# Editing an antibody Fv against a bacterial DsbD-domain protein

The target was a bacterial protein containing the N-terminal domain of the thiol:disulfide interchange protein DsbD.

Target sequence, possibly a single domain: MFLMEPFKFYLVVISFYAFAFSASAEEVFTSAVPLEADKAFVIDHMVTGPNEVVVRWQISENYYLYKKKFIFSSKDFYIEDVNFPAGAVKFDEFFGLSEIYYNVMETTLQISPKISGITMGILEVAYQGCWEGGVCYPLARKSLQIRDL

Starting Fv: VH: DVQLQESGPSLVKPSQTLSLTCSVTGDSVTSGFWSWIRKFPGNRLEYMGYVDKSGKAAYNPSLKSRISITRDTSKNQYYLDLNSVTTEDTATYYCANAALRYWGQGTLVTVSA VL: DIVLTQSPATLSVTPGNSVSLSCRASQSVVFGPHWYQQKSHESPRLLIKYVTTLNSGIPSRFSGSGSGTDFTLSINSVETEDFGMYFCQQWSSSSVTFGGGTKLEIK

Co-folded model of the target and the binder:
């Protein structure tokens, strides 16, 4: 029985060359239109400590979100602080010179219950972005359920 | 300012491949998304597809078995290939950016025996 | 696919009068509609984006309105340079489509 020695190394080398050449090949998409908003911008959230919630967007390739269009509100929580990471500078025809995010955007919120002892409620969030091909989405709105703050 | 110019044959025989070139000036072909649109006799417009910043293409589903959109970054050009044409492919062909803000002048292609 | 139906097919107008061009969608439109003008032997020119937003450099006599499935391009005090074809266009999750056009001609 051959123990994997020289033939496995040959296969690995061949695989590297195959992947490199495949990476230079054009890919064809089946659709000529922008993604649905919830596929272009995937939001989730997590309670990360007392009075702390992280909200995260996974941003599809060729899409971006405007920093200035993130709006947080709640009837259940005071929003004490919102920490935004630094974004990239972009000029576009929709809002002109703007700070935007690609790939992943996380923001950390410091929140506290409006009613003492209540640890659950709704965090409302708005956000807005565009497809790099030049089509911009309307303002999106989501209700995030916060449990066990 | 971005400028776009179509070039290619004005007459193509049925069953042949229609091949057009768009020359881009005032921007890099790698900095934008670039599309092809055609206008049929009777003024019906059809969005054919685009090539993105990385060179990947997306096509109108009605055409995807026959269409190829590619680019040459060294010439700052992108291309349309439409296979197996019929007289129903007779149209004025436009290159444009994908958002349809900047358009070429258009080129009439007649498919005729 | 979202079908855009434009009416009327042809609209004759005396310069100085105002007109409205209709674009009706088969279902609600999220991205647009946008409005284009195409004069004889010219490429299409973007007039209005996202229903109501006037594109840079377009005269203020052009305006857009509507919601849901019913949209209108209005031209206040038509000028001789305004005649030509007008198209509405939309983006959906499945297609990019144009209306069949309205020809604006001088009476």
């Amino acid at each position: 029985m051959f123990l994997m020695e020289p033939f496995k190394f040959y296969l690995v080398v061949i695989s590297f060359y195959a992947f490199a050449f495949s990476a230079s090949a054009e890919e064809v998409f089946t659709s000529a239109v922008p993604l649905e908003a919830d596929k272009a911008f995937v939001i989730d959230h997590m309670v990360t400590g007392p009075n702390e919630v992280v909200v995260r967007w996974q941003i599809s390739e060729n899409y971006y979100l405007y920093k200035k269009k993130f709006i947080f509100s709640s009837k259940d929580f005071y929003i004490e602080d919102v920490n935004f990471p630094a974004g990239a500078v972009k000029f576009d025809e929709f809002f002109g010179l703007s700070e935007i995010y690609y790939n992943v955007m996380e923001t950390t919120l410091q929140i506290s219950p409006k009613i003492s002892g209540i640890t659950m409620g709704i965090l409302e969030v708005a956000y807005q972005g565009c497809w790099e091909g030049g089509v911009c989405y309307p303002l999106a709105r989501k209700s995030l359920q916060i449990r066990d703050l | 300012d971005v400028q776009l110019q179509e070039s290619g044959p004005s007459l193509v025989k049925p069953s042949q491949t229609l091949s057009l070139t768009c020359s881009v000036t005032g921007d890099s072909v790698t900095s934008g998304f670039w599309s092809w649109i055609r206008k049929f006799p009777g003024n019906r417009l059809e969005y054919m597809g685009y090539v993105d910043k990385s060179g990947k293409a997306a096509y109108n589903p009605s055409l995807k078995s026959r269409i190829s959109i590619t680019r040459d970054t060294s010439k700052n050009q992108y291309y349309l290939d439409l296979n197996s044409v019929t007289t129903e492919d007779t149209a004025t062909y436009y290159c444009a950016n994908a958002a349809l803000r900047y358009w070429g002048q258009g080129t009439l292609v007649t498919v005729s025996a | 696919d979202i079908v855009l139906t434009q009416s009327p097919a042809t609209l004759s107008v005396t310069p100085g009068n105002s007109v409205s061009l209709s674009c009706r969608a088969s279902q609600s439109v999220v991205f647009g509609p946008h409005w284009y003008q195409q004069k004889s032997h010219e490429s299409p020119r973007l007039l209005i984006k996202y229903v109501t937003t006037l594109n840079s450099g377009i005269p203020s006599r052009f305006s857009g309105s509507g919601s849901g499935t019913d949209f209108t391009l209005s031209i206040n005090s038509v000028e001789t340079e305004d005649f030509g074809m007008y198209f509405c266009q939309q983006w959906s999750s499945s297609s990019v489509t144009f209306g069949g056009g309205t020809k604006l001609e001088i009476k």

The site combined the stretch Glu27–Glu36 with the largely nonpolar segment Trp131–Pro138, plus Asn62, Lys90, Glu93 and Phe94. Target residues have no prefix, while H: and L: mark the antibody's heavy and light chains, each numbered sequentially. Every structure and binding outcome here was predicted from a computed interface, and none was measured.

## 1. H:D52N, H:R101Y, L:S93P and L:S95G

Together, these edits were predicted to strengthen binding greatly, and the variant became the current lead. In CDR-L3, L:Pro93 still rested against Glu36 and added a main-chain hydrogen bond with Ala32, while L:Gly95 made another with Ser31. Rigid proline and flexible glycine may have helped the two backbones align.

H:Tyr101 replaced arginine's salt bridge to Glu93 with simple packing, and H:Asn52 stayed peripheral. No single edit could be credited.

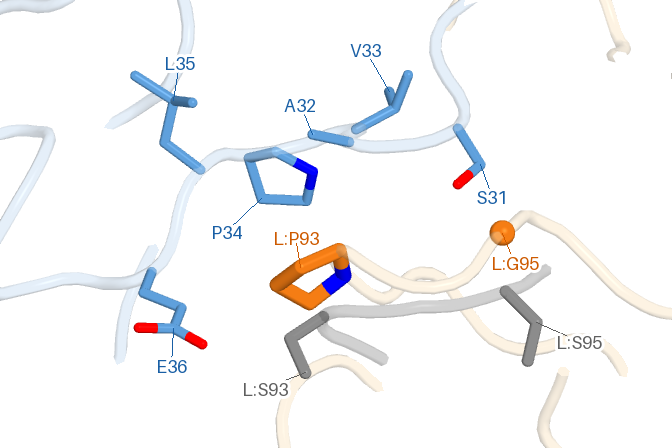
L:S93P and L:S95G beside Ser31–Glu36, with old side chains gray, new ones orange and target residues blue. In every panel, a dashed line is a polar contact in that particular model; the text counts only contacts that most of the models share.

## 2. H:F33M

This CDR-H1 edit was predicted to weaken binding sharply. Phenylalanine had lain against Asn62, Trp131, Glu132 and Gly133. Methionine lost Asn62, which H:Asn52 picked up. A flexible chain probably filled this spot less well than a flat ring.

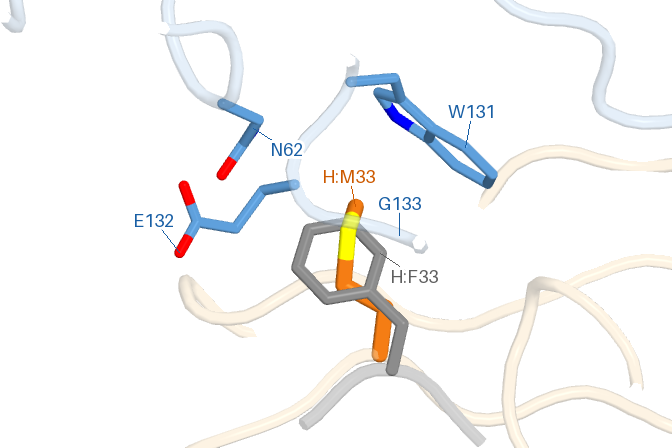
H:F33M beside Asn62 and Trp131–Gly133.

## 3. H:K53Q, H:A58V, H:Y59F and L:Y50R

Predicted binding weakened greatly with this combination, and the complex could not be modelled reliably. The edits removed the charge that H:Lys53 had paired with Glu132, along with the L:Tyr50 ring that had met Phe94 and Cys136. Either loss might have mattered, as might the two edits near Val28.

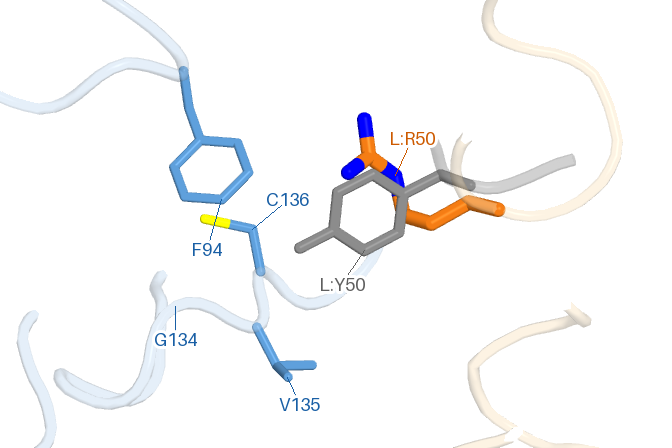
L:Y50R near Phe94 and Gly134–Cys136.

## 4. L:Y50H

Histidine at this CDR-L2 position was predicted to weaken binding severely, leaving no dependable arrangement. Besides its ring contacts, tyrosine had hydrogen-bonded to the Cys136 backbone. The shorter, more polar histidine presumably could not do both jobs.

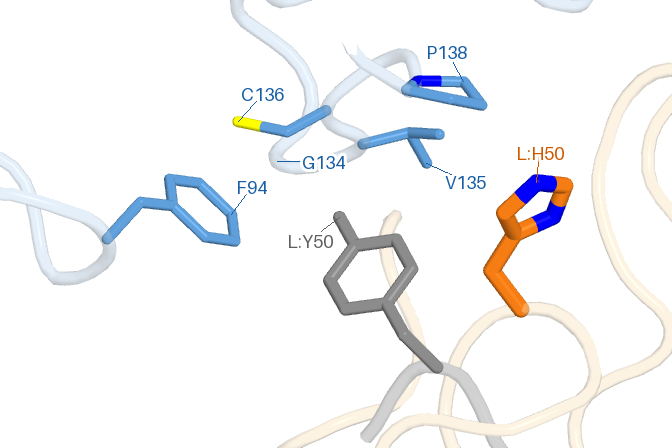
L:Y50H near Phe94, Gly134–Cys136 and Pro138.

## 5. H:N52K, H:Y59D, L:F31R and L:G95S

These edits were predicted to weaken binding greatly, and the antibody's placement became uncertain. Charges replaced the rings of L:Phe31, which had covered Pro34 and Val135–Tyr137, and H:Tyr59, which had leaned on Val28 and Phe29. Such nonpolar surfaces usually suit charges poorly, though the edits at H:Asn52 and L:Gly95 may also have contributed.

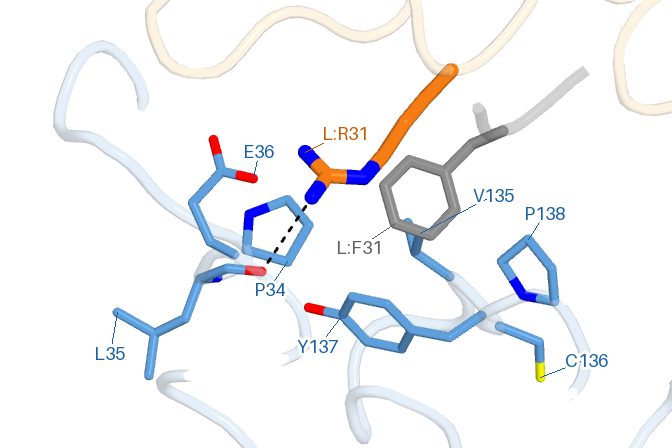
L:F31R near Pro34–Glu36 and Val135–Pro138.

## 6. H:Y59N, H:Y102R, L:S94G and L:G95E

Weaker binding was predicted for this variant. H:Arg102 turned a hydrogen bond with Glu93 into a salt bridge, but H:Asn59 lost Val28, and both edited light-chain positions gave up their hydrogen bonds to Ser31. The new charge pair apparently did not offset the other changes.

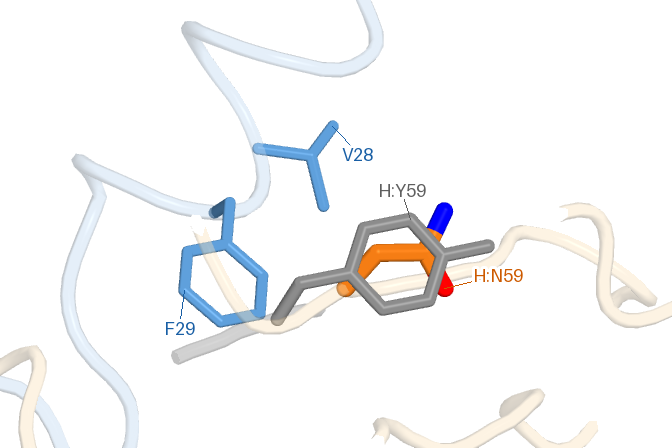
H:Y59N beside Val28 and Phe29.

## 7. H:A98D, H:A99W, H:Y102H and L:S94R

This set was predicted to weaken binding markedly and gave no trustworthy complex. In CDR-H3, H:Ala98 had sat against Trp131, and H:Ala99 against Gly134, with a main-chain hydrogen bond to Gly133. So close an approach may have left little room for charge or bulk, although neither edit was tested alone.

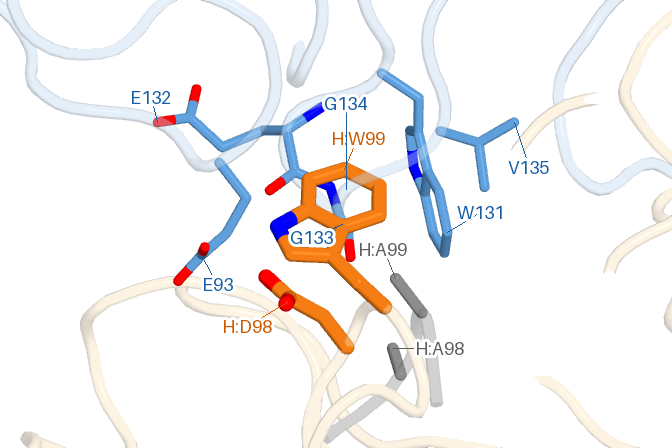
H:A99W and H:A98D laid onto the earlier design's pose, near Glu93 and Trp131–Val135.

## 8. H:F33Y

Adding this one hydroxyl was predicted to weaken binding greatly. Tyrosine hydrogen-bonded to Asn62 and stayed against Trp131–Gly133, but H:Ala98 lost its close fit with Trp131, as did H:Lys53 with Glu132. Accommodating the hydroxyl seemingly disturbed the neighbors.

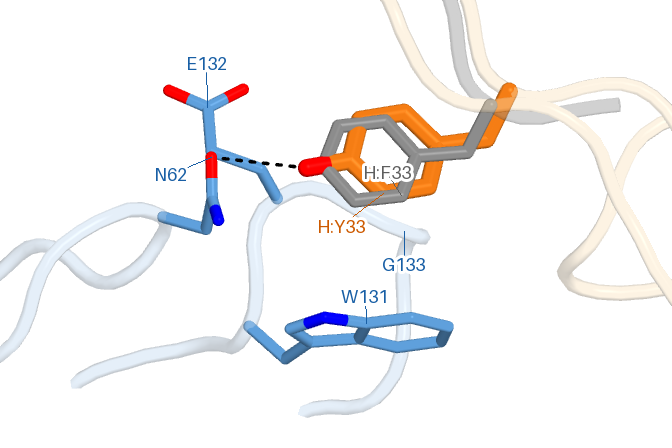
H:F33Y beside Asn62 and Trp131–Gly133.

## 9. L:W91F

This CDR-L3 edit was predicted to strengthen binding and was carried into the current lead. Phenylalanine preserved tryptophan's contacts with Val33 and Val135, and L:Val96 now reached Val33 too. The smaller ring may have let these nonpolar groups settle closer together.

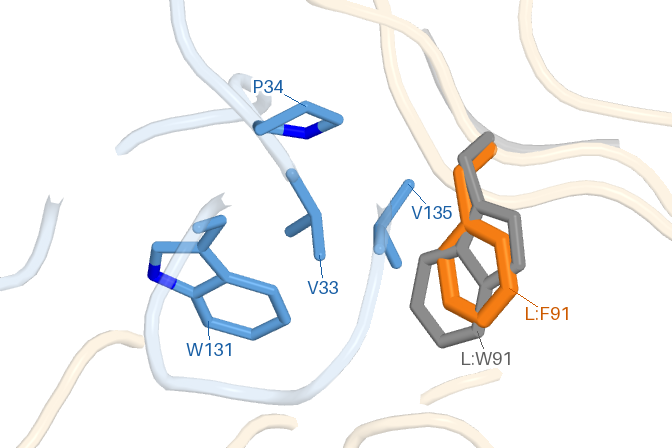
L:W91F among Val33, Pro34, Trp131 and Val135.

## 10. L:V30I

Predicted binding was essentially unchanged by this CDR-L1 edit, which was not kept. Both side chains touched Pro138, and the extra carbon found no new partner.

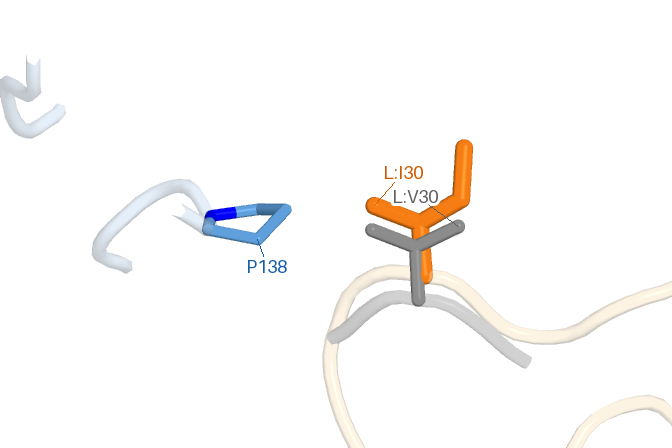
L:V30I beside Pro138.

## 11. L:F31A

Trimming this CDR-L1 ring was predicted to weaken binding sharply. Phenylalanine had bridged Pro34 and Val135–Tyr137, whereas alanine only grazed Val135 and Cys136. L:Ser92 and L:Val96 also lost their contacts with Val33, suggesting that the ring had supported the surrounding interface.

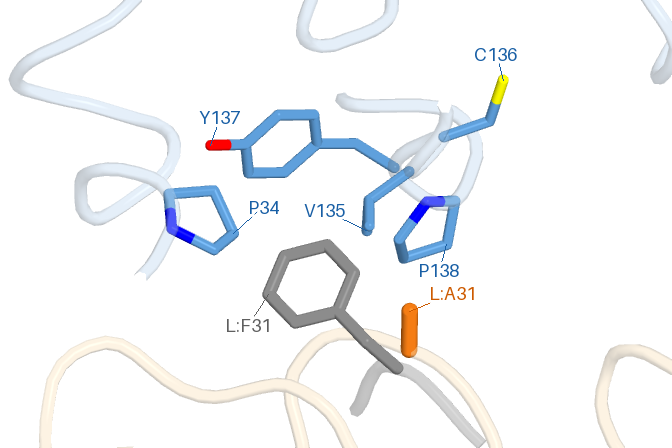
L:F31A near Pro34 and Val135–Pro138.

## 12. H:N52H

In CDR-H2, this edit was predicted to weaken binding. Asparagine had merely brushed Asn62, while histidine hydrogen-bonded to it and met Phe29. However, the antibody shifted and H:Lys53 lost its salt bridge to Glu132, which may have outweighed the gains.

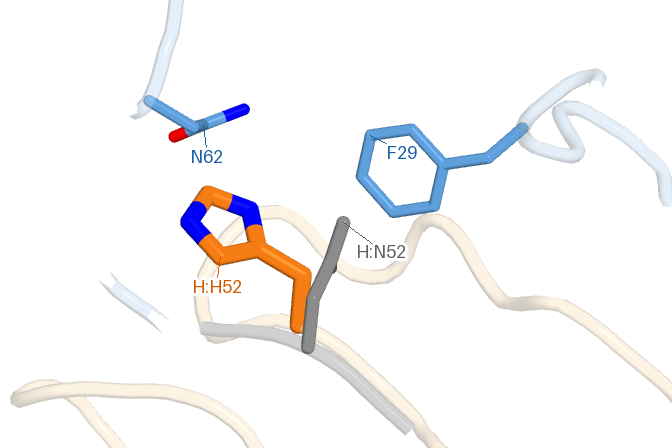
H:N52H beside Phe29 and Asn62.

## 13. H:F33Y, H:Y50F, H:A57L and L:Y50W

Much weaker binding was predicted here, with no reliable placement. H:F33Y had already fared poorly alone. The other edits altered rings facing Val33 and Trp131 (H:Tyr50) and Phe94 (L:Tyr50), and added bulk near Glu27, but their separate effects were unknown.

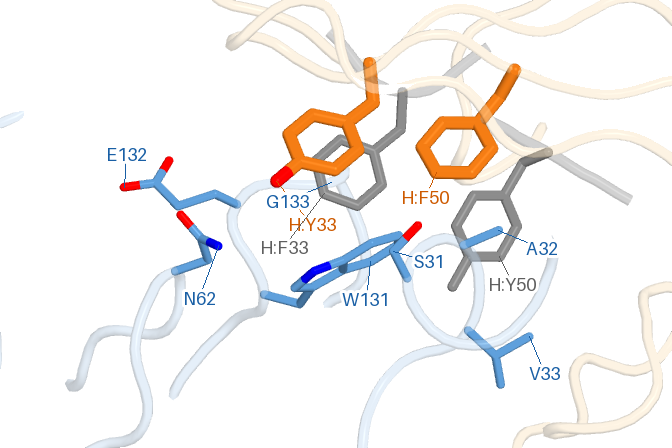
H:F33Y and H:Y50F near Ser31–Val33, Asn62 and Trp131–Gly133.

## 14. L:P93F

Phenylalanine here was predicted to weaken binding greatly. It retained Leu35 and Glu36 and reached Tyr137, but the main-chain hydrogen bond with Ala32 vanished, as did that between L:Ser92 and Val33. Proline had probably held CDR-L3 in a shape suited to backbone pairing.

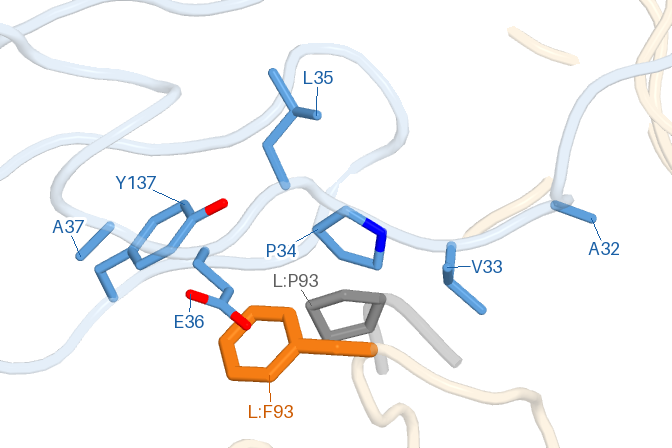
L:P93F beside Ala32–Ala37 and Tyr137.

## 15. H:F33L, H:N52I, H:A98V and L:S94T

Combined, these edits were predicted to weaken binding severely, and no credible complex emerged. Branched side chains replaced both the ring and the alanine that had met Trp131. A poorer fit there was plausible, but no contacts were available to confirm it.

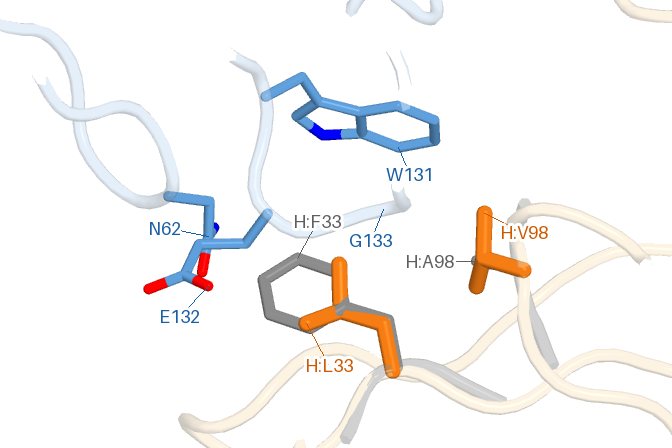
H:F33L and H:A98V near Asn62 and Trp131–Gly133.

## 16. L:P93V

With valine, predicted binding weakened sharply. Contacts with Leu35 and Glu36 survived, but the Ala32 hydrogen bond was lost and L:Val96 left Val33. Because valine is close to proline in size, this pointed to backbone shape more than bulk.

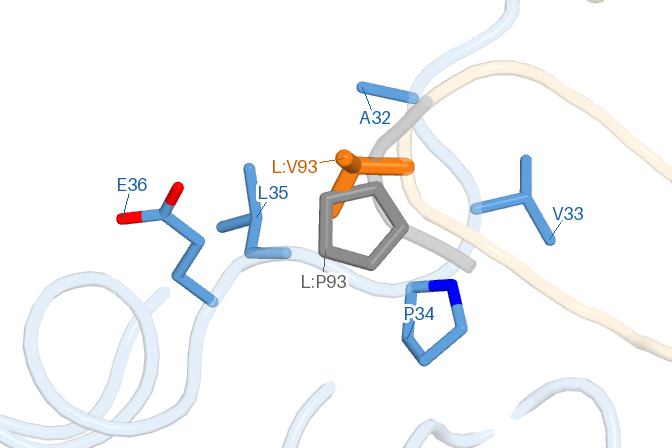
L:P93V beside Ala32–Glu36.

## What this target wanted from a binder

Variant 9 was the best overall, carrying H:D52N, H:R101Y, L:W91F, L:S93P and L:S95G. It was predicted to bind much more strongly than the start, with moderate confidence in its modelled interface.

Final Fv: VH: DVQLQESGPSLVKPSQTLSLTCSVTGDSVTSGFWSWIRKFPGNRLEYMGYVNKSGKAAYNPSLKSRISITRDTSKNQYYLDLNSVTTEDTATYYCANAALYYWGQGTLVTVSA VL: DIVLTQSPATLSVTPGNSVSLSCRASQSVVFGPHWYQQKSHESPRLLIKYVTTLNSGIPSRFSGSGSGTDFTLSINSVETEDFGMYFCQQFSPSGVTFGGGTKLEIK

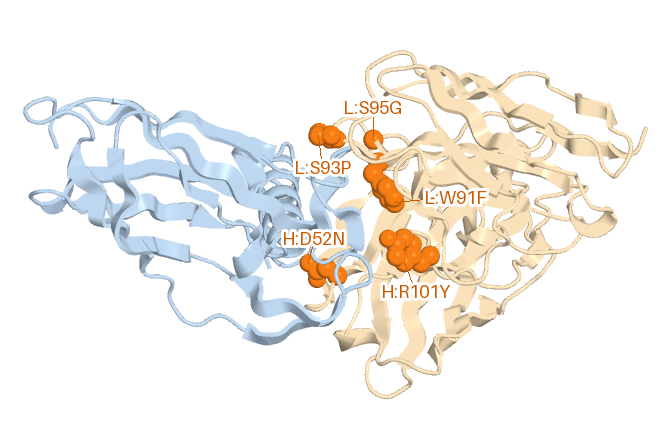
The final complex, with the target pale blue, the binder pale orange and side chains that differ from the start as orange spheres.

The predictions favored particular aromatic side chains around Trp131–Tyr137: H:Phe33 against Trp131, L:Phe31 across Pro34 and Val135–Tyr137, and L:Tyr50 at Phe94 and the Cys136 backbone. Against Val33 and Val135, L:Phe91 was preferred to tryptophan. They also favored backbone pairing between CDR-L3 and Ser31–Val33, with proline at L:93. Support for L:Gly95, the small H:Ala98 and H:Ala99, and the H:Lys53 salt bridge was less direct, while L:30 accepted either valine or isoleucine.

The predictions argued against replacing H:Phe33, L:Phe31, L:Tyr50 or L:Pro93, and against edits that gained a local contact while disturbing established ones nearby.